# Editing a minibinder against a DUF4097 domain-containing protein

The target was a DUF4097 domain-containing protein, with the sequence: MITLEVQKGKIDTSNGSINIKNLVMKNEFEIDTSNGTVKVGKTNAAGYDLSTSNGHITVEGKNKSDEFEKNTSAENVLSIDTSNGNIYVN

The binder started as: DYMLIPFEFDGNSYRVKLSKEPDSDEYGVVEIPLKDSKGNDFIAYFYYKLKDGKIDELRIIIEEV

Computed backbone of the complex, before any changes:
């Protein structure tokens, strides 16, 4: 299985859904979209900073509100922001 | 010599080739044509820096054509 492995990264798009099945990050990784669902399957992220304006957030199969923060002072925080779409992180 | 990274955009899967020996400034760029699920055209720009043969920084910018 091909894993996306980086020290840090960022994805910017206006439209379209993003799916990363396996993400390994040493430092921060950021995904910003206006319209689209973002899914990250497996990751080694120690912290999360997730937000959507119109959508739902699910982390490890548990529904969250339209914002979810965990351990944001960690070295490797996964940040995902979309305006219209859902966020799934397993 | 290159590395493959997985990238999925709007239900379409891509394997993007990044050179392990980019230009002399160790900064690489790859342009990949993409399509959304409706068939609209996009271009993804993969900007990357390598350190010790691994991806240090990766920035992907996707724009509608």
């Amino acid at each position: 299985m091909i894993t996306l492995e980086v020290q840090k990264g960022k994805i910017d798009t206006s439209n379209g859904s993003i799916n990363i099945k396996n993400l390994v990050m040493k430092n921060e990784f950021e995904i910003d979209t206006s319209n689209g669902t973002v899914k990250v399957g497996k990751t080694n992220a120690a912290g999360y900073d997730l937000s959507t304006s119109n959508g739902h957030i699910t982390v490890e199969g548990k529904n969250k509100s339209d914002e979810f923060e965990k351990n944001t002072s960690a070295e490797n925080v996964l940040s995902i922001d979309t305006s219209n779409g859902n966020i799934y992180v397993n | 010599d290159y590395m493959l990274i997985p990238f999925e955009f709007d239900g379409n899967s891509y394997r993007v080739k990044l050179s392990k020996e980019p230009d002399s400034d160790e900064y690489g760029v790859v342009e990949i044509p993409l399509k959304d699920s409706k068939g609209n055209d996009f271009i993804a720009y993969f900007y990357y820096k390598l350190k010790d043969g691994k991806i240090d920084e990766l920035r992907i910018i996707i724009e509608e054509v």

All structures and binding effects here were computed rather than measured, and may be mistaken.

## Ser13→Pro and Glu57→Asp

In the binder, Ser13 on strand 2 had no steady target contact, while Glu57 on strand 5 rested against the target's Lys8. With proline and aspartate there, the variant came out ahead in the prediction and became the incumbent, the base for further edits. Asp57 still met Lys8. Binder Arg59 lost its salt bridge to target Asp12 but also its closeness to target Lys10, so reduced repulsion may have helped.

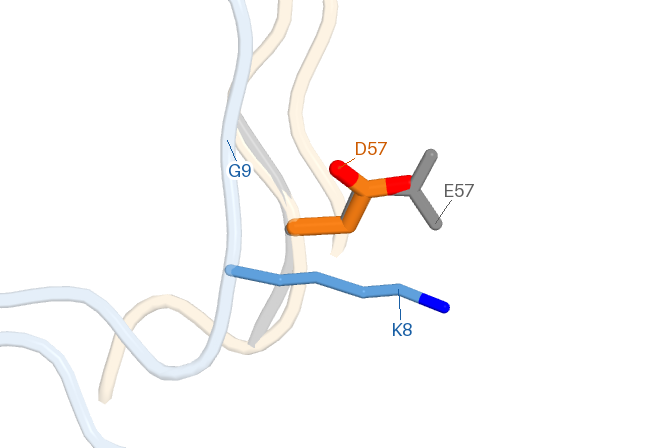
Glu57→Asp beside target Lys8 and Gly9, with the old side chain gray, the new one orange and target residues blue. The close-ups each come from a single predicted structure, whose polar contacts are dashed; only those that persist from model to model count as bonds in the text.

## Leu58→Phe, Ile60→Met and Glu64→Asp

Along strand 5, Leu58 and Ile60 lay against target Val6 and Ile11 and paired with the target's backbone, while Glu64 grazed target Asn15. The predicted effect was strongly negative, and the incumbent stayed. The variant could not be placed reliably; perhaps the reshaped hydrophobic side chains disturbed the strand pairing.

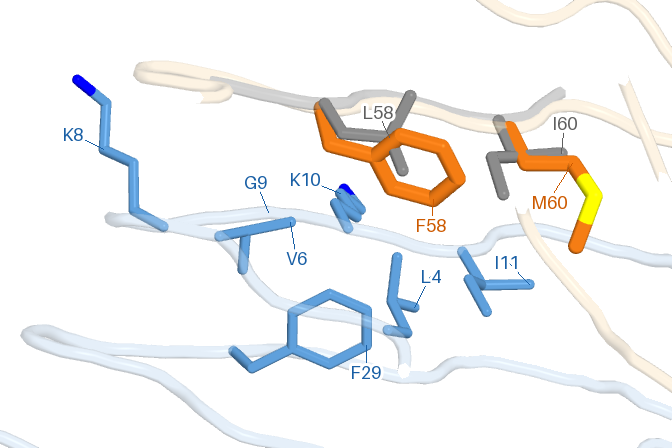
Leu58→Phe and Ile60→Met near target Val6, Lys8, Lys10 and Ile11.

## Phe7→Tyr and Arg59→Gln

Phe7, on strand 1, lightly touched target Ile11 and Ile18, and Arg59 just reached target Lys10. This variant fell far behind in the prediction. No dependable binding arrangement emerged. A hydroxyl among isoleucines could be costly, although the arginine edit might also have mattered.

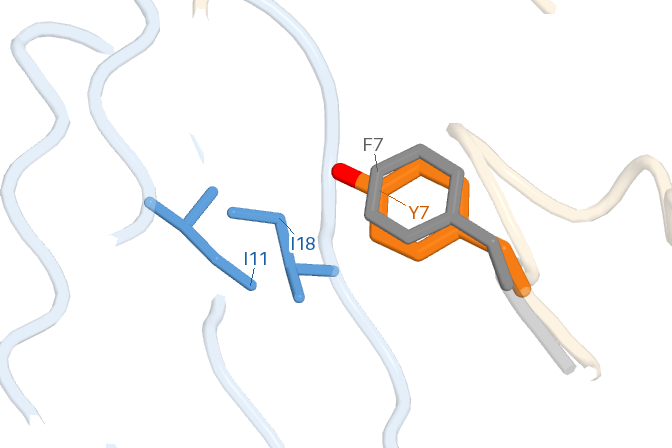
Phe7→Tyr with target Ile11 and Ile18.

## Glu8→Ser and Ile62→Asn

Glu8 on strand 1 hydrogen-bonded to target Asn19; Ile62 on strand 5 leaned on target Thr13 and paired with the backbone of target Asp12. Replacing both had a negative predicted effect. Ser8 kept the backbone bond to Asn19 but lost the side-chain one. Asn62 traded its Asp12 pairing for bonds to the backbone of target Ser14 and Asn15, possibly a poor exchange.

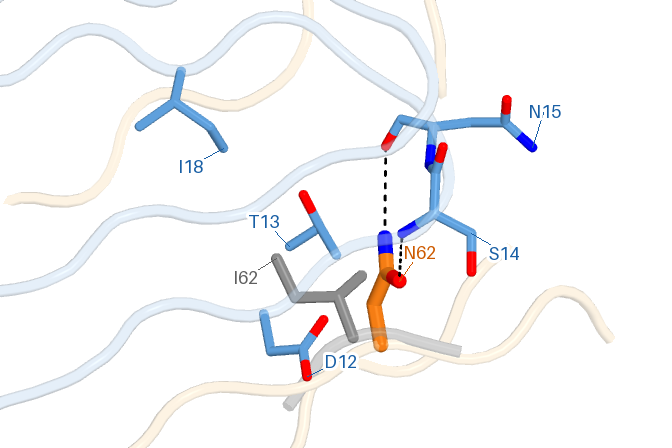
Ile62→Asn beside target Asp12, Thr13, Ser14 and Asn15.

## Gly28→Ala and Glu31→Ile

Neither Gly28 nor Glu31, on the binder's strand 3, steadily contacted the target. The variant came out about level in the prediction and was not kept. The new residues also stayed off the interface, which probably explained the indifference.

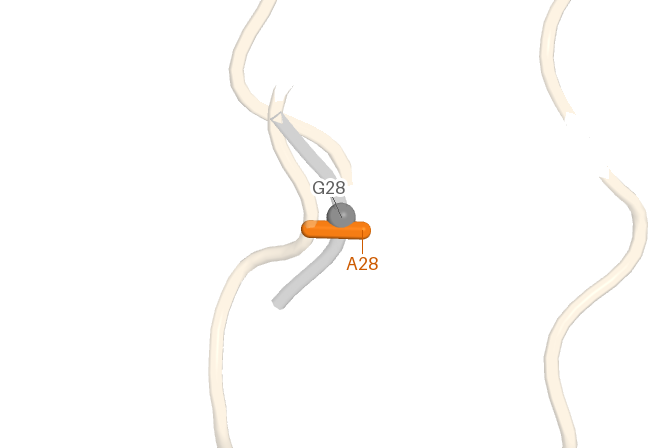
Gly28→Ala, with no target residue near enough to draw.

## Ala44→Gly and Ile61→Lys

Ala44 on strand 4 had no lasting target contact, and Ile61 on strand 5 brushed target Asp12. The predicted effect was positive, and both edits entered the incumbent. Gly44 gained no contact, Lys61 still only brushed Asp12, and binder Glu8 lost its backbone bond to target Asn19. Positive charge near an aspartate may have helped, but no salt bridge appeared.

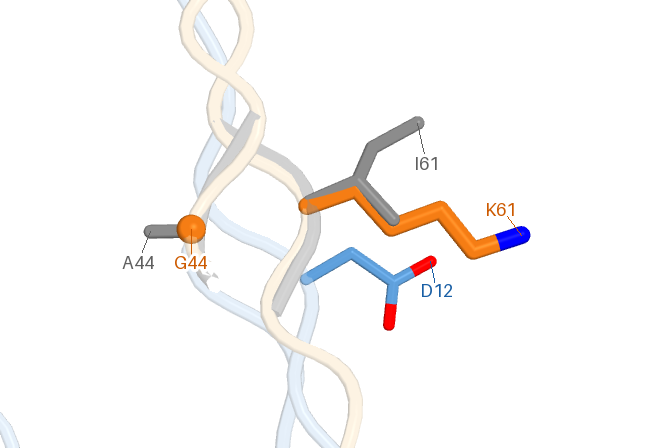
Ile61→Lys and Ala44→Gly, with target Asp12.

## Asp10→Ser and Phe42→Pro

From a binder loop, Asp10 rested on target Gly16 and bonded to the backbone of target Ser17 through both backbone and side chain. Phe42 on strand 4 skimmed target Asn15. The predicted effect was roughly neutral, leaving the incumbent in place. Ser10 preserved the Ser17 bonds, suggesting that a small polar residue sufficed. Pro42 lost touch with the target and binder Phe9 shed some packing, while Glu8 regained its backbone bond.

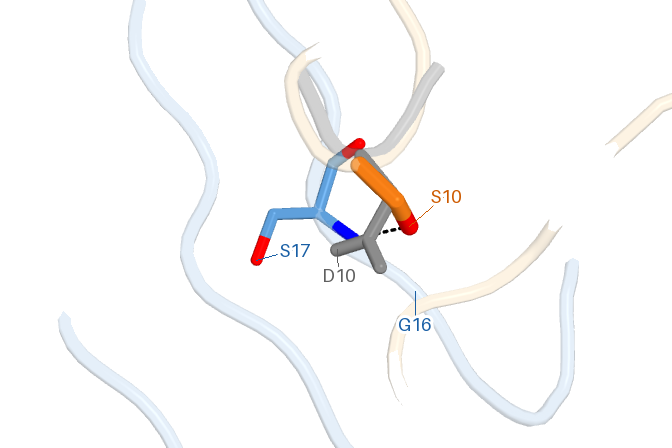
Asp10→Ser against target Gly16 and Ser17.

## Phe7→Tyr and Ile55→Gly

Binder Phe7 sat at the fringe of target Ile11 and Ile18, while Ile55 on strand 5 covered target Val6 and paired with target Gln7. The prediction put this variant far behind, without a trustworthy placement. Glycine removed a hydrophobic side chain and may have loosened the strand, but tyrosine at position 7 was again a suspect.

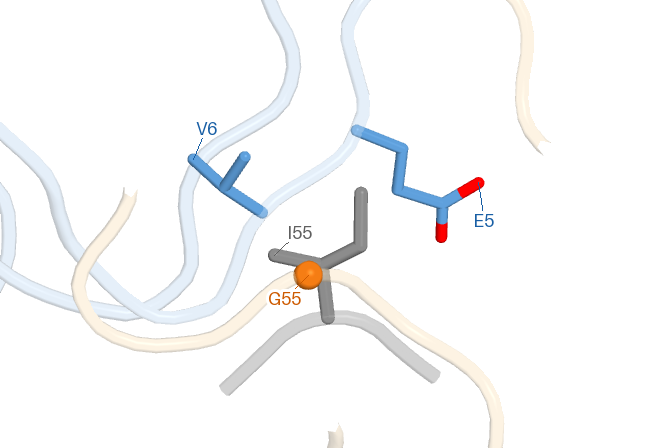
Ile55→Gly near target Glu5 and Val6.

## Tyr27→Trp and Phe42→Tyr

Tyr27 occupied a binder loop without steady target contact, and Phe42 made only glancing contact with target Asn15. The pair came out ahead in the prediction and was carried forward. Tyr42 now settled against Asn15, whereas Trp27 stayed off the interface. A more polar ring plausibly suited that amide, though neither edit was tested alone.

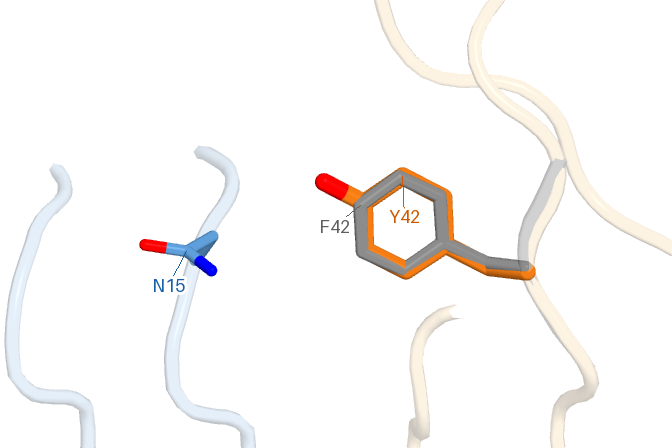
Phe42→Tyr beside target Asn15.

## Ile55→Pro and Leu58→Met

Binder Ile55 and Leu58 both pressed on target Val6 and joined the backbone pairing. Here the predicted effect was negative. Met58 kept its backbone bonds but left Val6, and Pro55 only grazed the target. Proline, lacking an amide hydrogen, probably suited this strand poorly. Binder Asp56 took over the pairing with target Gln7, but binder Ile5 and Pro6 lost their packing around target Leu4.

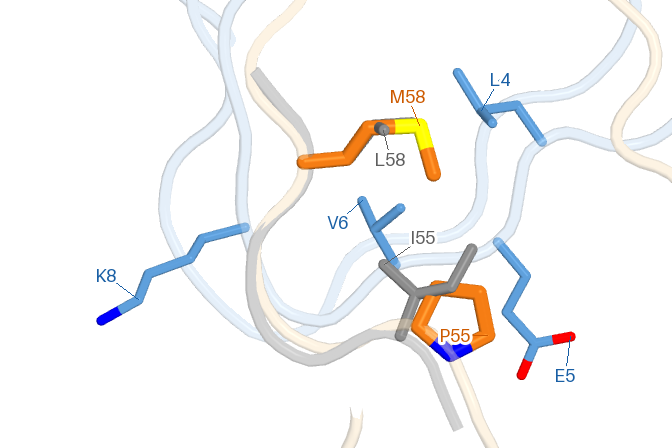
Leu58→Met and Ile55→Pro near target Leu4, Glu5, Val6 and Lys8.

## Asp10→Trp and Lys51→Glu

Binder Asp10 held the backbone of target Ser17, and Lys51 on strand 4 scarcely reached target Gln7. The variant landed far behind the incumbent in the prediction. Yet contacts were added: Trp10 spread over target Asn15 through Ser17, Glu51 bonded to Gln7, and binder Asp56 formed a salt bridge with target Lys8. Losing the side-chain bond to Ser17 may have outweighed these gains.

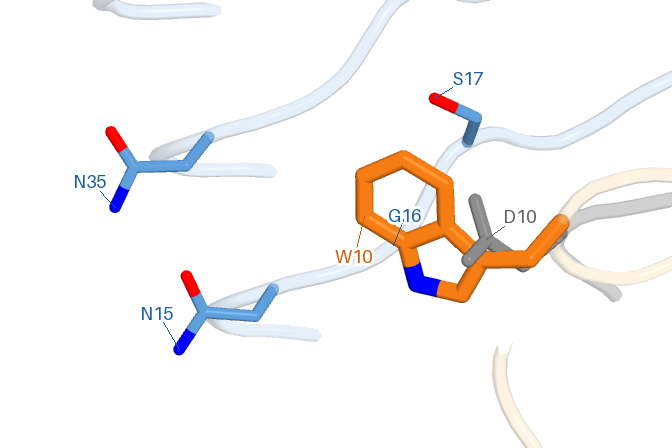
Asp10→Trp with target Asn15, Gly16, Ser17 and Asn35.

## Pro6→Met, Arg15→Tyr and Leu58→Ile

Pro6 on strand 1 lay against target Thr3 and Leu4, Arg15 on strand 2 had no steady partner, and Leu58 met target Val6. Together the edits had a large negative predicted effect. Met6 touched target Ile2 instead, Tyr15 found no contact, and Ile58 kept its backbone bonds without the Val6 packing. Side-chain shape seemed to matter beyond hydrophobicity alone.

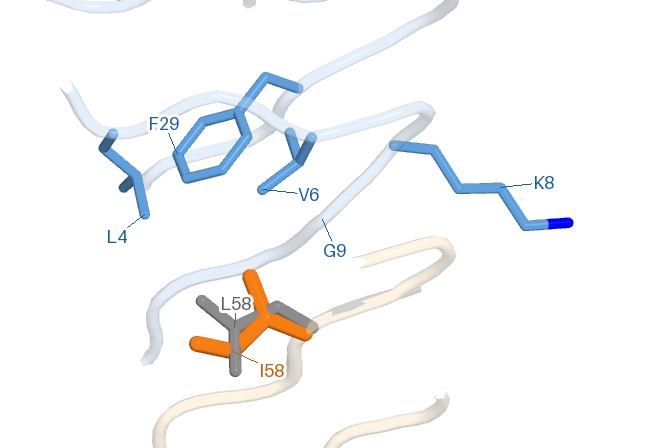
Leu58→Ile near target Leu4, Val6, Lys8 and Phe29.

## Ile5→Val, Lys17→Pro and Pro22→Val

Ile5 on strand 1 rested on target Leu4; binder Lys17, on strand 2, and Pro22, in a loop, lacked steady target contacts. This variant came out ahead in the prediction and became the incumbent. Val5 only skimmed Leu4, binder Pro6 lost its packing on target Thr3 and Leu4, and Pro17 and Val22 added no contact. The contacts did not explain the gain.

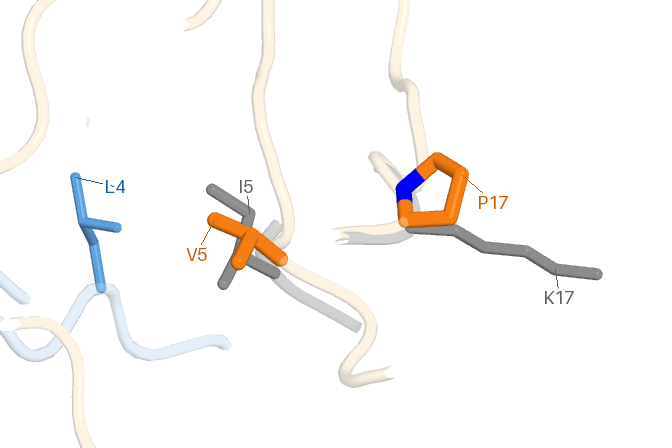
Ile5→Val and Lys17→Pro, with target Leu4.

## Val5→Ala and Asp10→Ala

Binder Val5 brushed target Leu4, while Asp10 engaged target Gly16 and Ser17. Alanine at both positions left the variant behind in the prediction. Ala5 still brushed Leu4, but Ala10 retained only the backbone bond to Ser17. Although binder Pro6 and Glu8 recovered contacts, the result fitted a need for a hydrogen-bonding side chain at position 10.

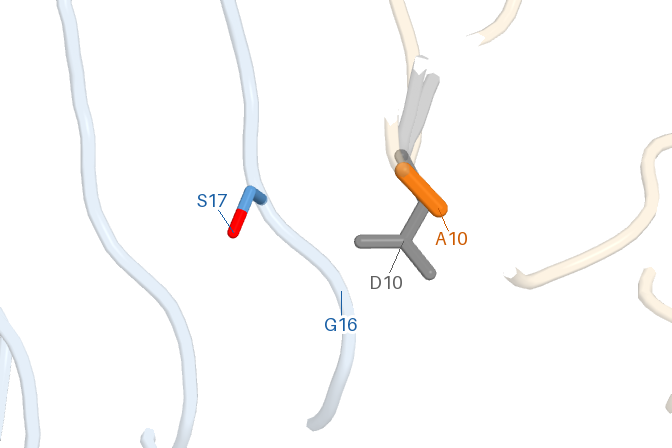
Asp10→Ala beside target Gly16 and Ser17.

## Phe7→Ala, Ile60→Leu and Ile62→Met

Binder Phe7 bordered target Ile11 and Ile18, while Ile60 and Ile62 sat on target Ile11 and Thr13. The predicted effect was heavily negative, and the complex could not be modelled with confidence. Removing the ring along with two strand-favoring, beta-branched residues may have undermined the binding surface.

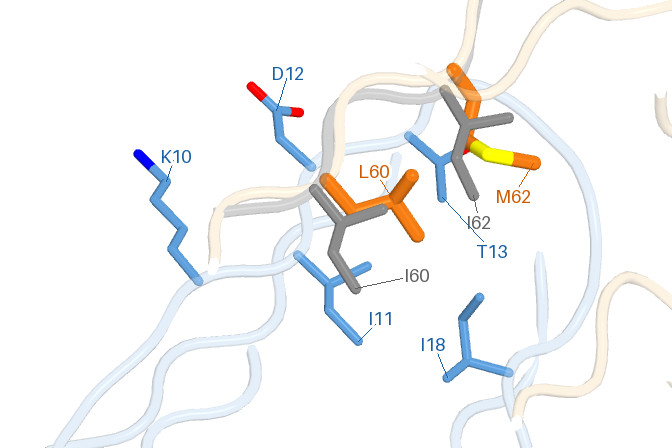
Ile60→Leu and Ile62→Met along target Lys10, Ile11, Asp12 and Thr13.

## Phe9→Leu and Ile60→Lys

Phe9 on strand 1 covered target Asn15, Gly16 and Ile18, and Ile60 adjoined target Ile11. In the prediction this variant trailed far behind, with no reliable placement. Burying a charge beside Ile11 would probably be costly, and leucine may not have filled the ring's space.

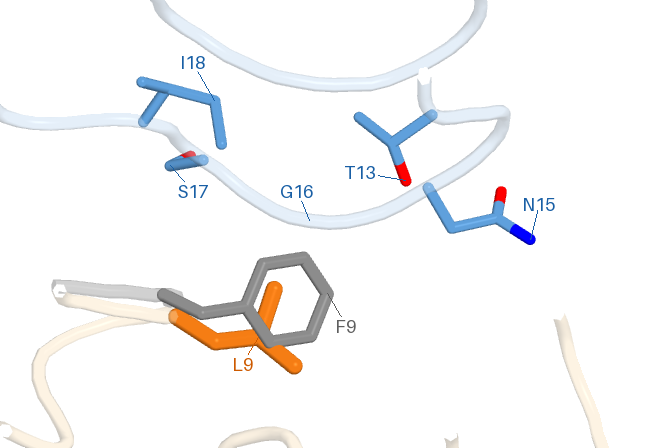
Phe9→Leu, laid onto the earlier design's pose, near target Asn15, Gly16 and Ile18.

## Asp56→Phe and Glu64→Pro

On strand 5, Asp56 hydrogen-bonded to target Gln7 and paired with target Lys8, while Glu64 just reached target Asn15. The prediction was essentially unchanged, so the incumbent remained. Phe56 kept the backbone pairing and lay along Gln7 and Lys8, perhaps offsetting the lost hydrogen bond. Pro64 made no steady contact.

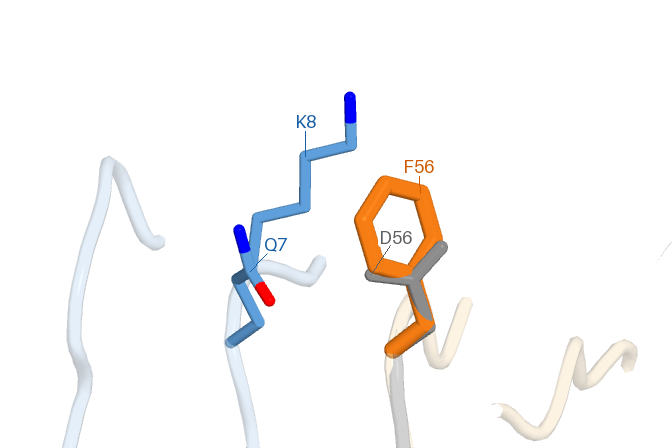
Asp56→Phe with target Gln7 and Lys8.

## Glu8→Gln, Asp57→Phe and Ile60→Phe

Binder Glu8 bonded to target Asn19 and formed a salt bridge with target Lys21; Asp57 and Ile60 touched target Lys8 and Ile11. A strongly negative predicted effect followed. Gln8 held Asn19 but lost the salt bridge, Phe57 lay on target Lys8 and Gly9, and Phe60 kept the old contacts. Lost negative charge near the lysines, or aromatic crowding, could have been responsible.

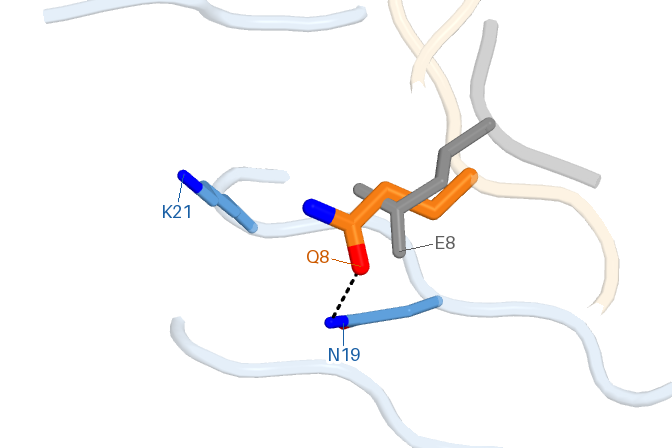
Glu8→Gln near target Asn19 and Lys21.

## Pro6→Ile and Asp57→Glu

Binder Pro6 rested on target Ile2, and Asp57 on target Lys8. The variant came out far behind in the prediction. Both replacements kept those contacts, but binder Glu8 lost its salt bridge, the pairing with target Gln7 passed from binder Ile55 to Asp56, and binder Leu58 moved from target Val6 to Leu4. The edits may have shifted how the whole binder sat.

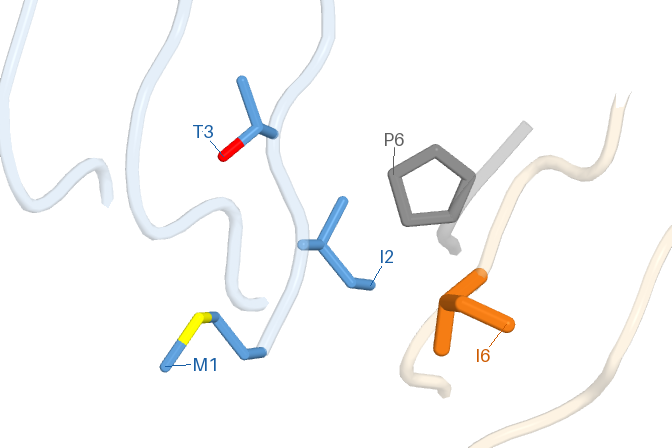
Pro6→Ile beside target Met1, Ile2 and Thr3.

## The resulting design and what the target favored

The best design carried Ile5→Val, Ser13→Pro, Lys17→Pro, Pro22→Val, Tyr27→Trp, Phe42→Tyr, Ala44→Gly, Glu57→Asp and Ile61→Lys. It came out far ahead of the start in the prediction, with a confidently modelled interface.

Its sequence was: DYMLVPFEFDGNPYRVPLSKEVDSDEWGVVEIPLKDSKGNDYIGYFYYKLKDGKIDDLRIKIEEV

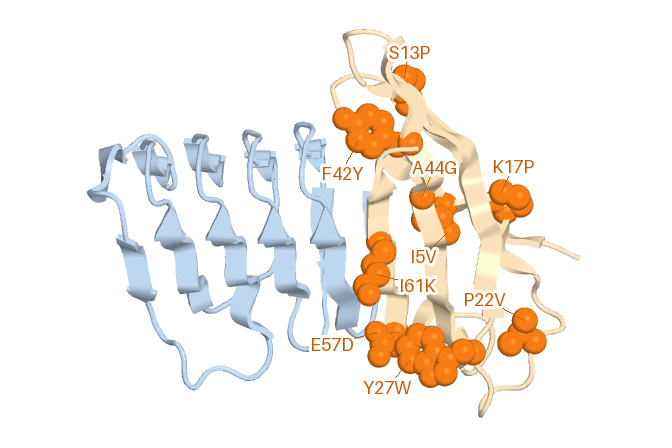
The whole final complex, with the target pale blue, the binder pale orange and side chains changed from the start as orange spheres.

The predictions favored a binder whose strand 5 paired with the target's backbone from Gln7 to Asp12. Binder Ile55 and Leu58 covered target Val6, while binder Ile60 and Ile62 met target Ile11 and Thr13. Every variant that altered these aliphatic residues fell behind, even with conservative replacements, though always alongside other edits.

On the binder's strand 1 and the following loop, they favored proline at 6, phenylalanines at 7 and 9, glutamate at 8 facing target Asn19 and Lys21, and aspartate or serine at 10 to hydrogen-bond with target Ser17. Around the edges, binder Tyr42, Asp57 and Lys61 accompanied gains, without any earning sole credit.

The predictions argued against glycine or proline at binder position 55, aromatic bulk at 58 or 60, charge at 60, and tryptophan or alanine at 10. Extra contacts alone did not ensure better predicted binding; the favored designs kept the hydrophobic center and the paired strand while changing the residues around them.